# Mutational analysis of a nanobody designed against Cmr5

The target was the CRISPR type III-B/RAMP module-associated protein Cmr5.

Target sequence: MVQNNLDYFCAEYGMEIAKCAKCKSDETTIQKSLGVLQEDGLFAFILYLESKNDACIKKEIAQLLNKVELTQNANEKNLRKNIQEITRNINDMFLAKDLIEKTLVYARYHAKALKDEEK

Starting nanobody, numbered sequentially along the chain: QVQLQESGGGLVQPGGSLRLSCTASESISSFFRMGWYRQISGKERELVARIYIGYDKIDYSDSVKGRFTITRDNTKNTVYLQMNSLKRGDTAVYYCNALDLLTRDGDKIWGQGTQVTVSS

Backbone model:
């Protein structure tokens, strides 16, 4: 299992997801998208996000995947095609799924912490 | 200030073999990815092989598949590139690279490079 450095990396992307102004129901949307990823896989996950028109998660995921060079020049608009290419290689798929899953876990925790600070 | 020290380059005849080594000044288990890139004279630096630490993912360029093998030894903080069946087109400066993801921006760390020359 990849170690502590991935936790910091994924947590920062998760924080940006949680802070995005367009994600007012962020904890619930983050939790549901994580569930889809875990139960139904990476391609179902991206289709779910598109059905919710959630630009924040897609943007940060694209930046994450570009940084680790699983994708080149991915963005919110082309993320689905990039995800399709990733799923054609099982090792790429496992890496992407692991990174995205960690990022969403941290995003949910950040979203909860931000709600607590608003009390 | 992580440093990467390459060794093992040199002159070899076509069909020969070389083994490159890249030793890190810190534990390599903390890196996300390590690999080898090369710059053939007059061309841009290109991927040769890389290994994602903690995953079953190794990338090879098409030009080296079946001939080159990347491995690692965590106890020696070293990554190796075994280069077999060398061709004149493999002549290049070979660079070790590590990707460290301590922050969102990440850091690419490069060695100084080692020359591999394939010539009769």
């Amino acid at each position: 299992m990849v170690q502590n450095n991935l936790d910091y990396f994924c947590a920062e992307y998760g924080m940006e997801i949680a802070k995005c102004a367009k994600c007012k129901s962020d904890e619930t949307t983050i939790q549901k998208s994580l569930g889809v990823l875990q139960e139904d896989g990476l391609f179902a996950f991206i289709l779910y996000l598109e059905s919710k028109n959630d630009a924040c998660i897609k943007k940060e995921i694209a930046q994450l995947l570009n940084k680790v060079e699983l994708t080149q020049n991915a963005n919110e608009k082309n993320l689905r095609k990039n995800i399709q290419e990733i799923t054609r290689n099982i090792n790429d798929m496992f890496l992407a799924k692991d990174l995205i899953e960690k990022t969403l876990v941290y995003a949910r925790y950040h979203a909860k912490a931000l709600k607590d600070e608003e009390k | 200030q992580v440093q990467l020290q390459e060794s093992g380059g040199g002159l070899v005849q076509p069909g020969g073999s070389l083994r490159l080594s890249c030793t890190a000044s810190e534990s390599i288990s903390s890196f996300f990815r390590m690999g080898w890139y090369r710059q053939i004279s007059g061309k841009e630096r290109e991927l040769v092989a890389r290994i994602y630490i903690g995953y079953d993912k190794i990338d090879y360029s098409d030009s080296v598949k079946g001939r080159f093998t990347i491995t690692r030894d965590n106890t020696k903080n070293t990554v190796y590139l075994q280069m077999n069946s060398l061709k004149r087109g493999d002549t290049a400066v070979y660079y070790c690279n590590a990707l460290d993801l301590l922050t969102r921006d990440g850091d690419k760390i490069w060695g100084q490079g080692t020359q591999v020359t394939v010539s009769s």

All structures were predicted, and every binding outcome was computed from them rather than measured.

## Step 1: F32K

The predicted verdict on F32K was greatly reduced binding. In the binder's CDR1, Phe32 had rested against target Leu6, Val68, Leu95 and Leu99. The lysine variant could not be placed reliably on the target, plausibly because this hydrophobic patch offered nothing to compensate a buried charge. The starting design remained the parent sequence.

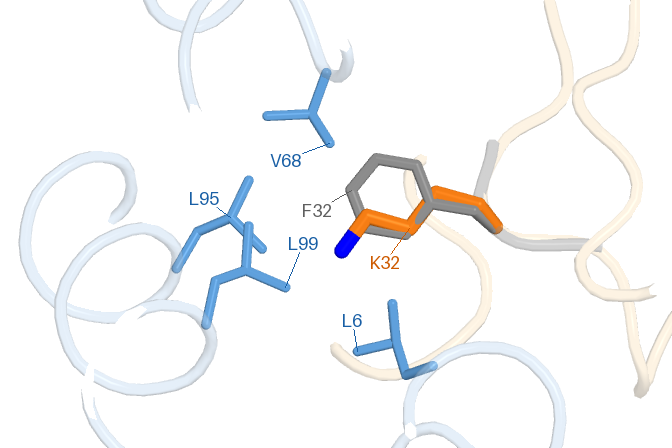
F32K overlaid on the earlier pose, with the old side chain gray, the new one orange, and target Leu6, Val68, Leu95 and Leu99 blue. In every panel, a dashed line is a polar contact in that particular model; the description keeps to bonds found in a majority of the models.

## Step 2: D100K+L102R+G106A

What D100K+L102R+G106A produced was tighter predicted binding. In CDR3, Lys100 only grazed target Asn5, to which Asp100 had hydrogen-bonded, and position 102 remained peripheral. Ala106 packed against target Lys67, whereas glycine had made no stable contact.

Binder Leu101 and Thr103 gained packing on target Leu6 and Glu12, respectively, and binder Asp105 exchanged its backbone hydrogen bond to Lys67 for a salt bridge. Binder Arg33 lost its bond to the target Val68 backbone, and Arg50 its salt bridge to target Glu69. The step did not separate the three mutations, and all were carried forward.

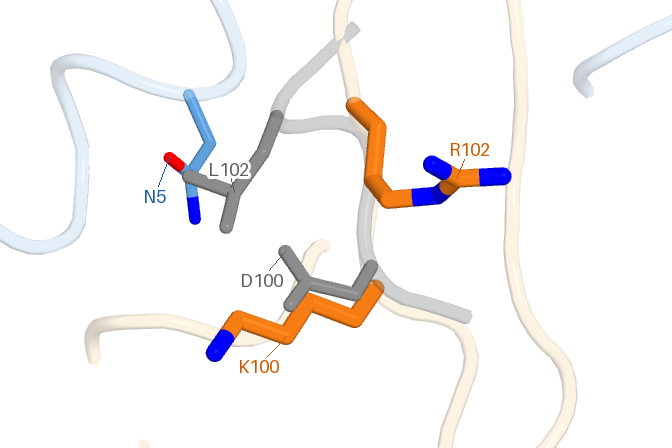
L102R and D100K, shown with target Asn5.

## Step 3: K100D+R102N+K108R

With K100D+R102N+K108R, modelled binding deteriorated relative to the parent sequence. Binder positions 100 and 102 kept their marginal contacts, and Arg108 preserved the salt bridge from Lys108 to target Glu69. Elsewhere, much of step 2 was reversed: the binder's Arg33 and Arg50 interactions returned, while the contacts gained by Leu101, Thr103 and Asp105 disappeared, although Leu101 now reached target Val68. This suggested that the arrangement of CDR3 mattered more than the restored arginine contacts. The parent sequence was retained.

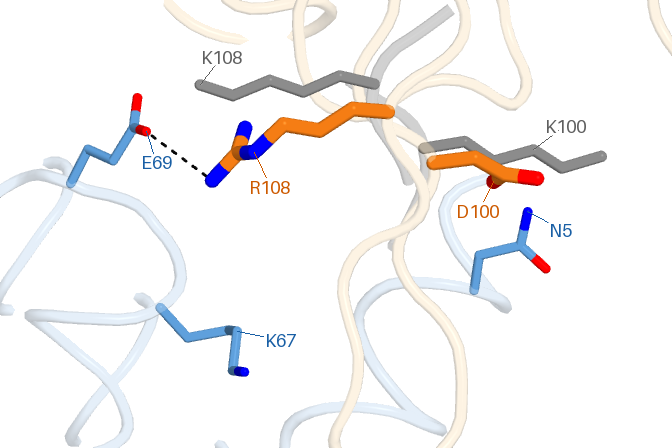
K108R and K100D, shown with target Asn5, Lys67 and Glu69.

## Step 4: T103G

Against the target, the T103G form was predicted to perform better than the parent sequence. Binder Thr103 had packed against target Glu12, whereas Gly103 only brushed Tyr8, Phe9 and Glu12 on that helix. Nearby, binder Leu101 gained contact with target Asn5. Removing a β-branched side chain may have let CDR3 settle more comfortably against the helix. The mutation was adopted.

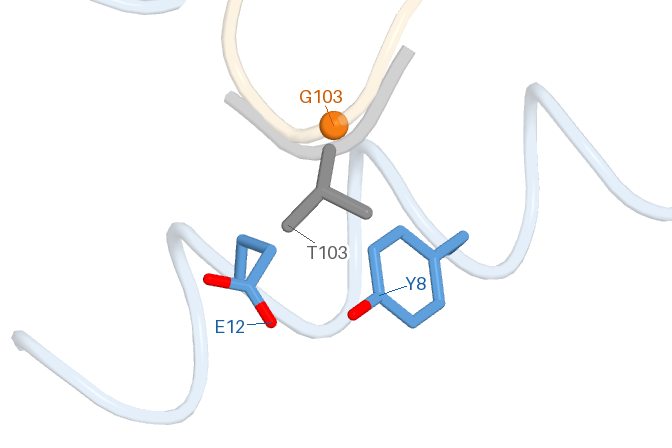
T103G beside target Tyr8 and Glu12.

## Step 5: Y55K

For the Y55K variant, computed binding persisted essentially unchanged. In CDR2, Tyr55 had contacted target Leu6, Leu95 and Asp98, hydrogen-bonding to the last. Lys55 kept only the Leu95 contact, and binder Ala106 lost its packing on target Lys67. The tyrosine's interactions therefore appeared dispensable, but the mutation offered no advantage and was not kept.

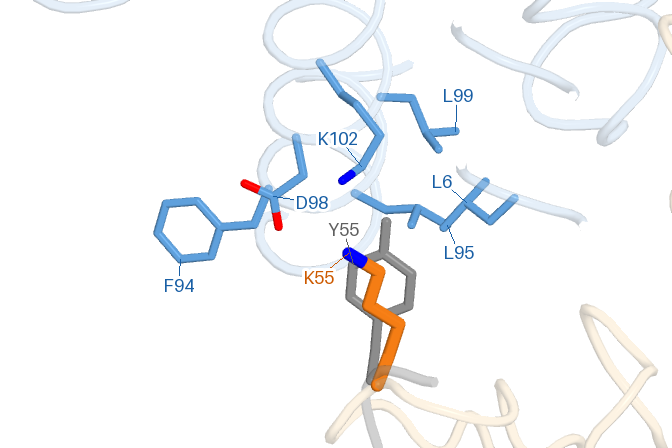
Y55K with target Leu6, Phe94, Leu95, Asp98, Leu99 and Lys102.

## Step 6: F31L

The computed verdict on F31L was much the same binding. Both side chains at this CDR1 position merely skimmed target Val2, so the aromatic ring probably contributed little. Binder Leu101 lost contact with target Asn5 at no evident cost. The parent sequence stood.

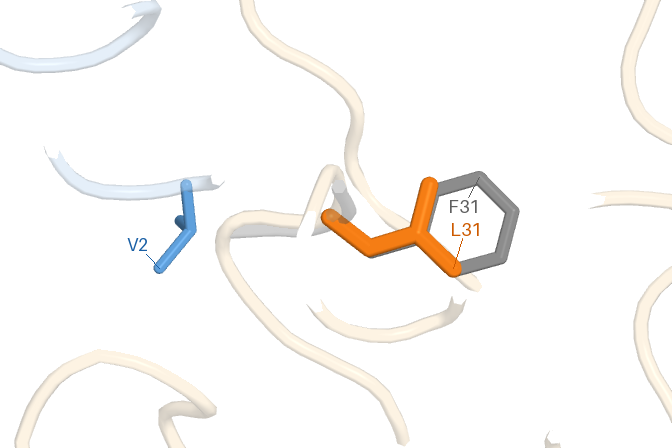
F31L near target Val2.

## Step 7: G54K

What G54K produced in the prediction was practically unaltered binding. Binder Gly54 had made no consistent target contact, while Lys54 lay against target Leu6. Binder Lys108 also gained packing on target Glu69, but Phe32 lost its contact with target Leu95. These changes may have offset one another, and glycine was retained.

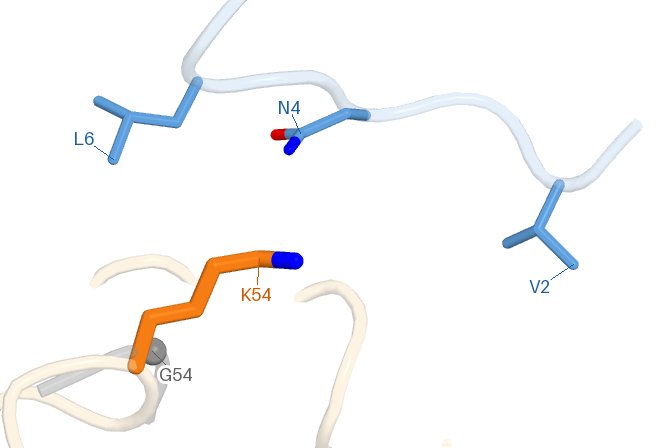
G54K with target Val2, Asn4 and Leu6.

## Step 8: Y55L

With Y55L, predicted binding stayed level with that of the parent sequence. Of the tyrosine's target partners, Leu55 kept only Leu6. Binder Arg50 gained a salt bridge to target Asp92, while binder Lys57 and Ala106 lost packing on target Asn91 and Lys67, respectively. As with lysine at position 55, the hydrogen bond to target Asp98 seemed unnecessary. The mutation was set aside.

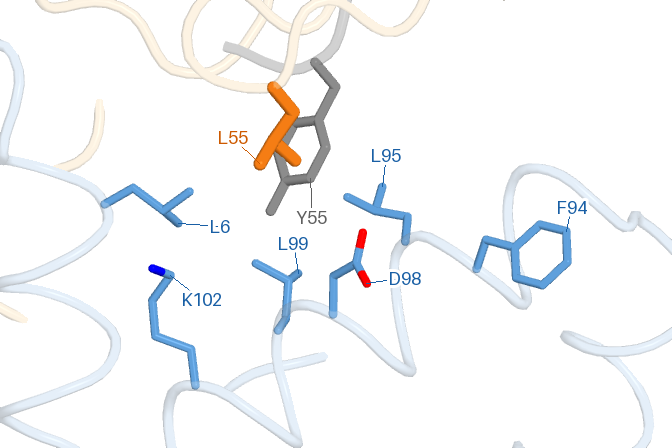
Y55L with target Leu6, Phe94, Leu95, Asp98, Leu99 and Lys102.

## Step 9: G103N

The G103N form was modelled as performing on a par with the parent sequence. Like glycine, binder Asn103 made only glancing contact with target Tyr8, Phe9 and Glu12. The gain in step 4 thus probably owed more to removing threonine than to any unique property of glycine. Gly103 was kept.

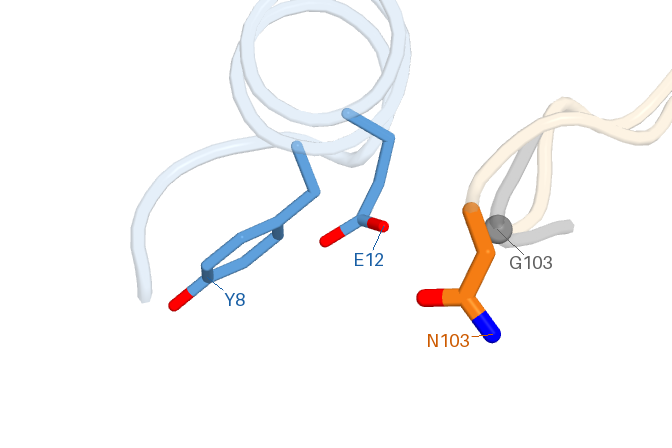
G103N beside target Tyr8 and Glu12.

## Step 10: D105Y

For the D105Y variant, binding was expected to remain about the same. The salt bridge between binder Asp105 and target Lys67 gave way to faint tyrosine contacts with target Phe9 and Lys67. Surface ion pairs often yield little net energy because water competes for both charges, which might explain the tolerance. The parent sequence was unchanged.

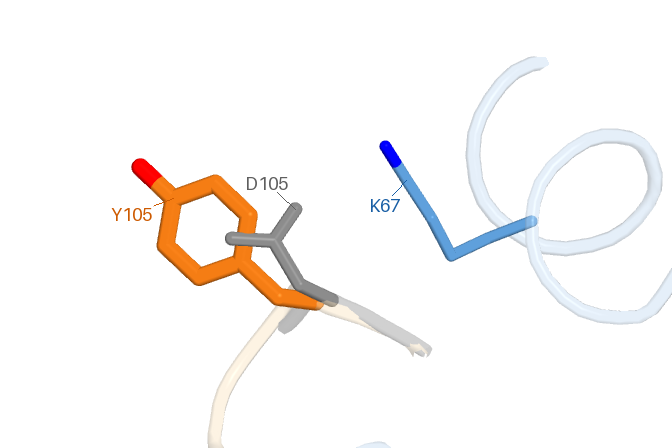
D105Y near target Lys67.

## Step 11: F32S

The verdict on F32S was a large reduction in predicted binding. Binder Phe32 had spanned target Leu6, Val68, Leu95 and Leu99, but serine reached only Leu6. New contacts from binder Tyr52 to the target Val68 backbone and from binder Arg104 to target Glu16 did not compensate. Together with F32K, this suggested that the patch required a bulky nonpolar partner. Phe32 was retained.

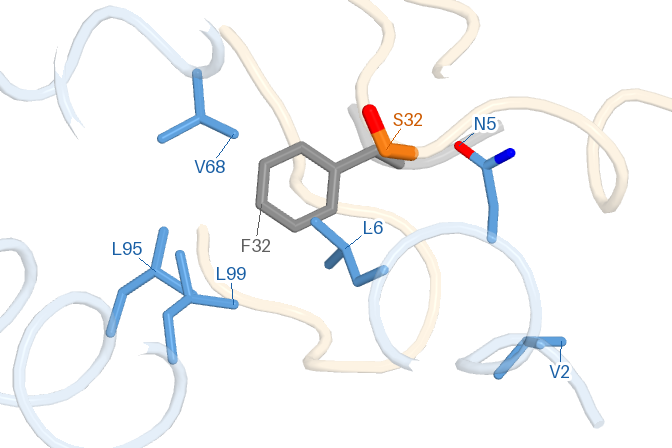
F32S with target Val2, Asn5, Leu6, Val68, Leu95 and Leu99.

## Step 12: L101K

What L101K produced was far weaker modelled binding. Binder Leu101 had sat against Asn5, Leu6 and Phe9 on the target's N-terminal helix. In the variant, the nanobody shifted and Lys101 met target Tyr109 instead. Binder Tyr55 lost contact with target Leu6, Arg104 its backbone hydrogen bond to target Tyr13, and Asp105 its salt bridge to target Lys67. The largely nonpolar site apparently could not accommodate a charge, and the mutation was discarded.

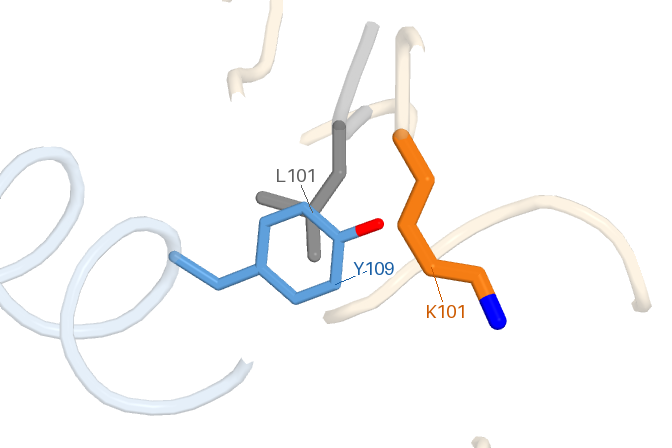
L101K with target Tyr109, the earlier binder overlaid on the new pose.

## Step 13: K57I

With K57I, predicted binding improved relative to the parent sequence. By this stage, Lys57 in CDR2 packed only against target Asn91, whereas Ile57 also reached Phe94 and Leu95 on that helix. Binder Tyr55 gained contact with Phe94 too, although binder Phe32 lost Leu95. A branched hydrocarbon probably suited these nonpolar residues better than a flexible, charged side chain. The mutation was carried forward.

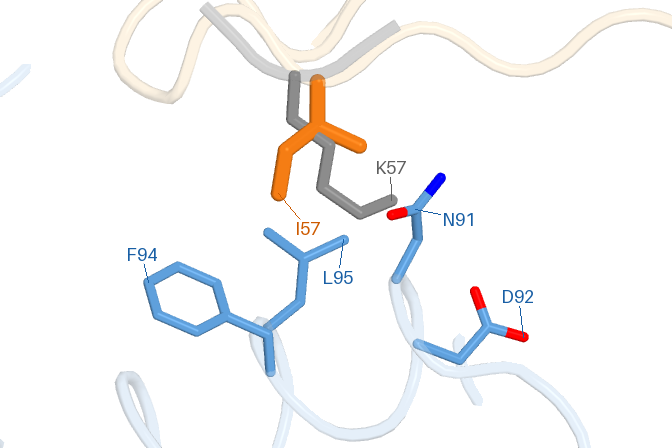
K57I with target Asn91, Asp92, Phe94 and Leu95.

## Step 14: F31L

Against the target, the F31L form was predicted to perform about as well as the parent sequence, which now contained Ile57. Binder Phe31 had lightly touched target Val2, and Leu31 made no lasting contact. The position again appeared peripheral, and phenylalanine stayed.

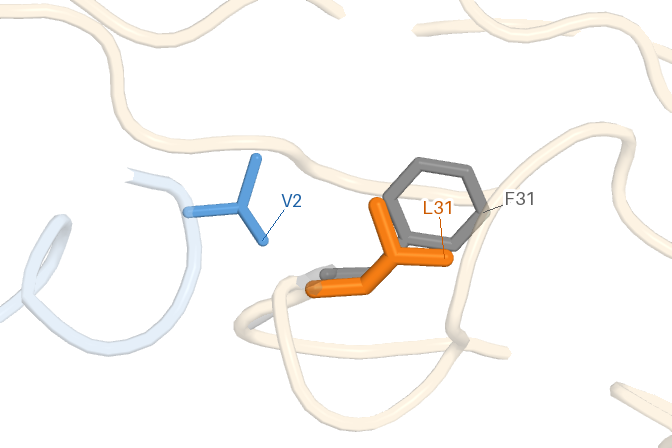
F31L shown with target Val2.

## Step 15: D56N

For the D56N variant, computed binding showed no appreciable change. Neither Asp56 nor Asn56 in CDR2 engaged the target consistently, so removing the charge presumably disturbed little. The mutation was not adopted.

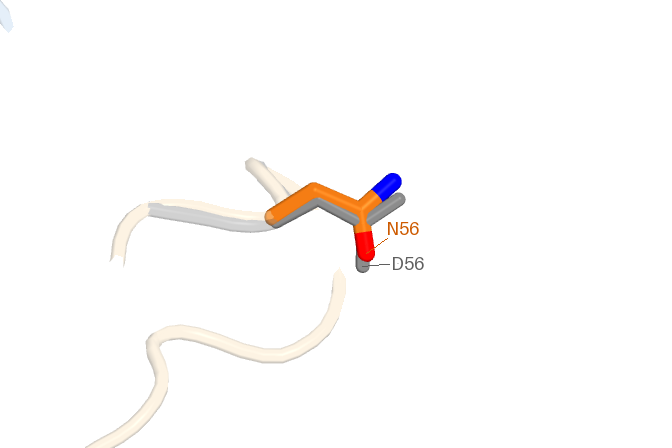
D56N, with no target residue close enough to be drawn.

## Step 16: F32S+G103D+D105N

The modelled verdict on F32S+G103D+D105N was sharply reduced binding. Binder Ser32 contacted target Asn5 and Leu6 but no longer Val68. Asp103 brought a negative charge near target Glu12, and Asn105 could not form the salt bridge to target Lys67. Binder Arg50 and Tyr52 gained contacts, while Ser30, Tyr55 and Asp59 lost some.

Given steps 10 and 11, F32S was a likelier liability than the lost salt bridge, and repulsion at position 103 may have added to it, although the effects were not separated here. None of the mutations was kept.

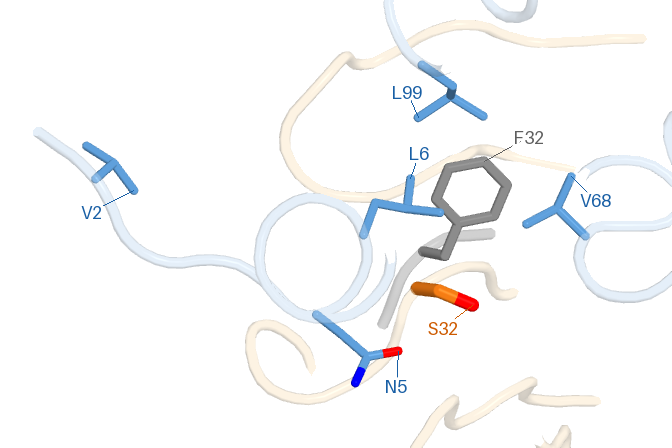
F32S with target Val2, Asn5, Leu6, Val68 and Leu99.

## Step 17: K100D

What K100D produced on its own was much weaker predicted binding. Direct contacts did not explain this, since binder Lys100 had scarcely touched target Asn5 and Asp100 had no stable target partner. However, binder Arg104 lost its hydrogen bonds to target Tyr13 and Gln63. Position 100 may therefore have acted through loop conformation or through longer-range electrostatics with the target's glutamates, consistent with steps 2 and 3. Lys100 was retained.

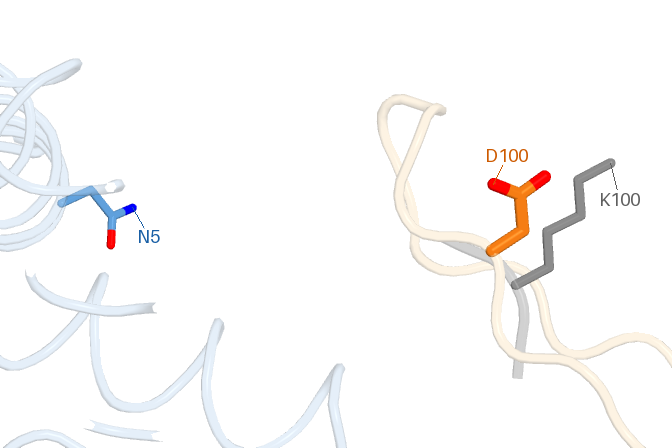
K100D near target Asn5.

## Step 18: F31N+F32L+L99H

With F31N+F32L+L99H, computed binding deteriorated greatly relative to the parent sequence. Binder Asn31 lost the faint contact with target Val2, and Leu32 kept target Val68 but lost Leu6. Binder Leu99 had packed against Val68; His99 did likewise, while also contacting target Glu69 and hydrogen-bonding to the target Lys67 backbone.

Binder Arg33 regained its bond to the Val68 backbone, but Ser30 lost its bond to target Asn5, and Ile57 its packing on target Leu95. The new polar interactions apparently failed to replace hydrophobic coverage, though no single mutation could be blamed. The parent sequence was retained.

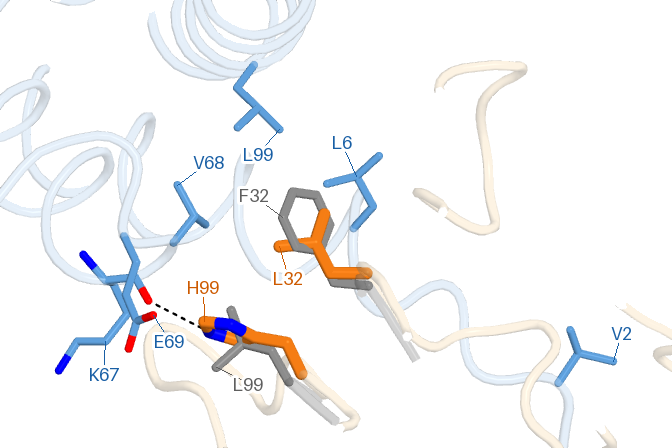
Binder mutations L99H and F32L with target Val2, Leu6, Lys67, Val68, Glu69 and Leu99.

## K57I+D100K+L102R+T103G+G106A

The best design overall combined the mutations from steps 2, 4 and 13. It had a confidently modelled interface and was predicted to bind far better than the starting nanobody.

Final sequence: QVQLQESGGGLVQPGGSLRLSCTASESISSFFRMGWYRQISGKERELVARIYIGYDIIDYSDSVKGRFTITRDNTKNTVYLQMNSLKRGDTAVYYCNALKLRGRDADKIWGQGTQVTVSS

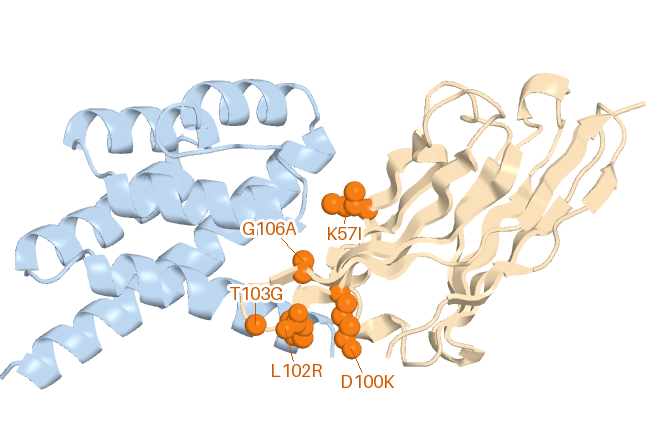
The final complex, with the target pale blue, the binder pale orange, and side chains that differ from the start as orange spheres.

The predictions favored a binder anchored by two hydrophobic side chains: phenylalanine at position 32, against target Leu6 and Val68, and leucine at 101, against target Leu6 and Phe9. Isoleucine at 57 extended this nonpolar coverage to target Phe94 and Leu95. In CDR3, they favored lysine over aspartate at 100, and glycine or asparagine over threonine at 103.

Around this core, binder Arg104 paired with target Glu60, and binder Arg33 and Lys108 with target Glu69, although none of these pairs was tested in isolation. Binder positions 31, 54, 55, 56 and 105 tolerated the single mutations tried. What the predictions most clearly disfavored was a charged or small polar side chain at 32, lysine at 101, and a return to aspartate at 100.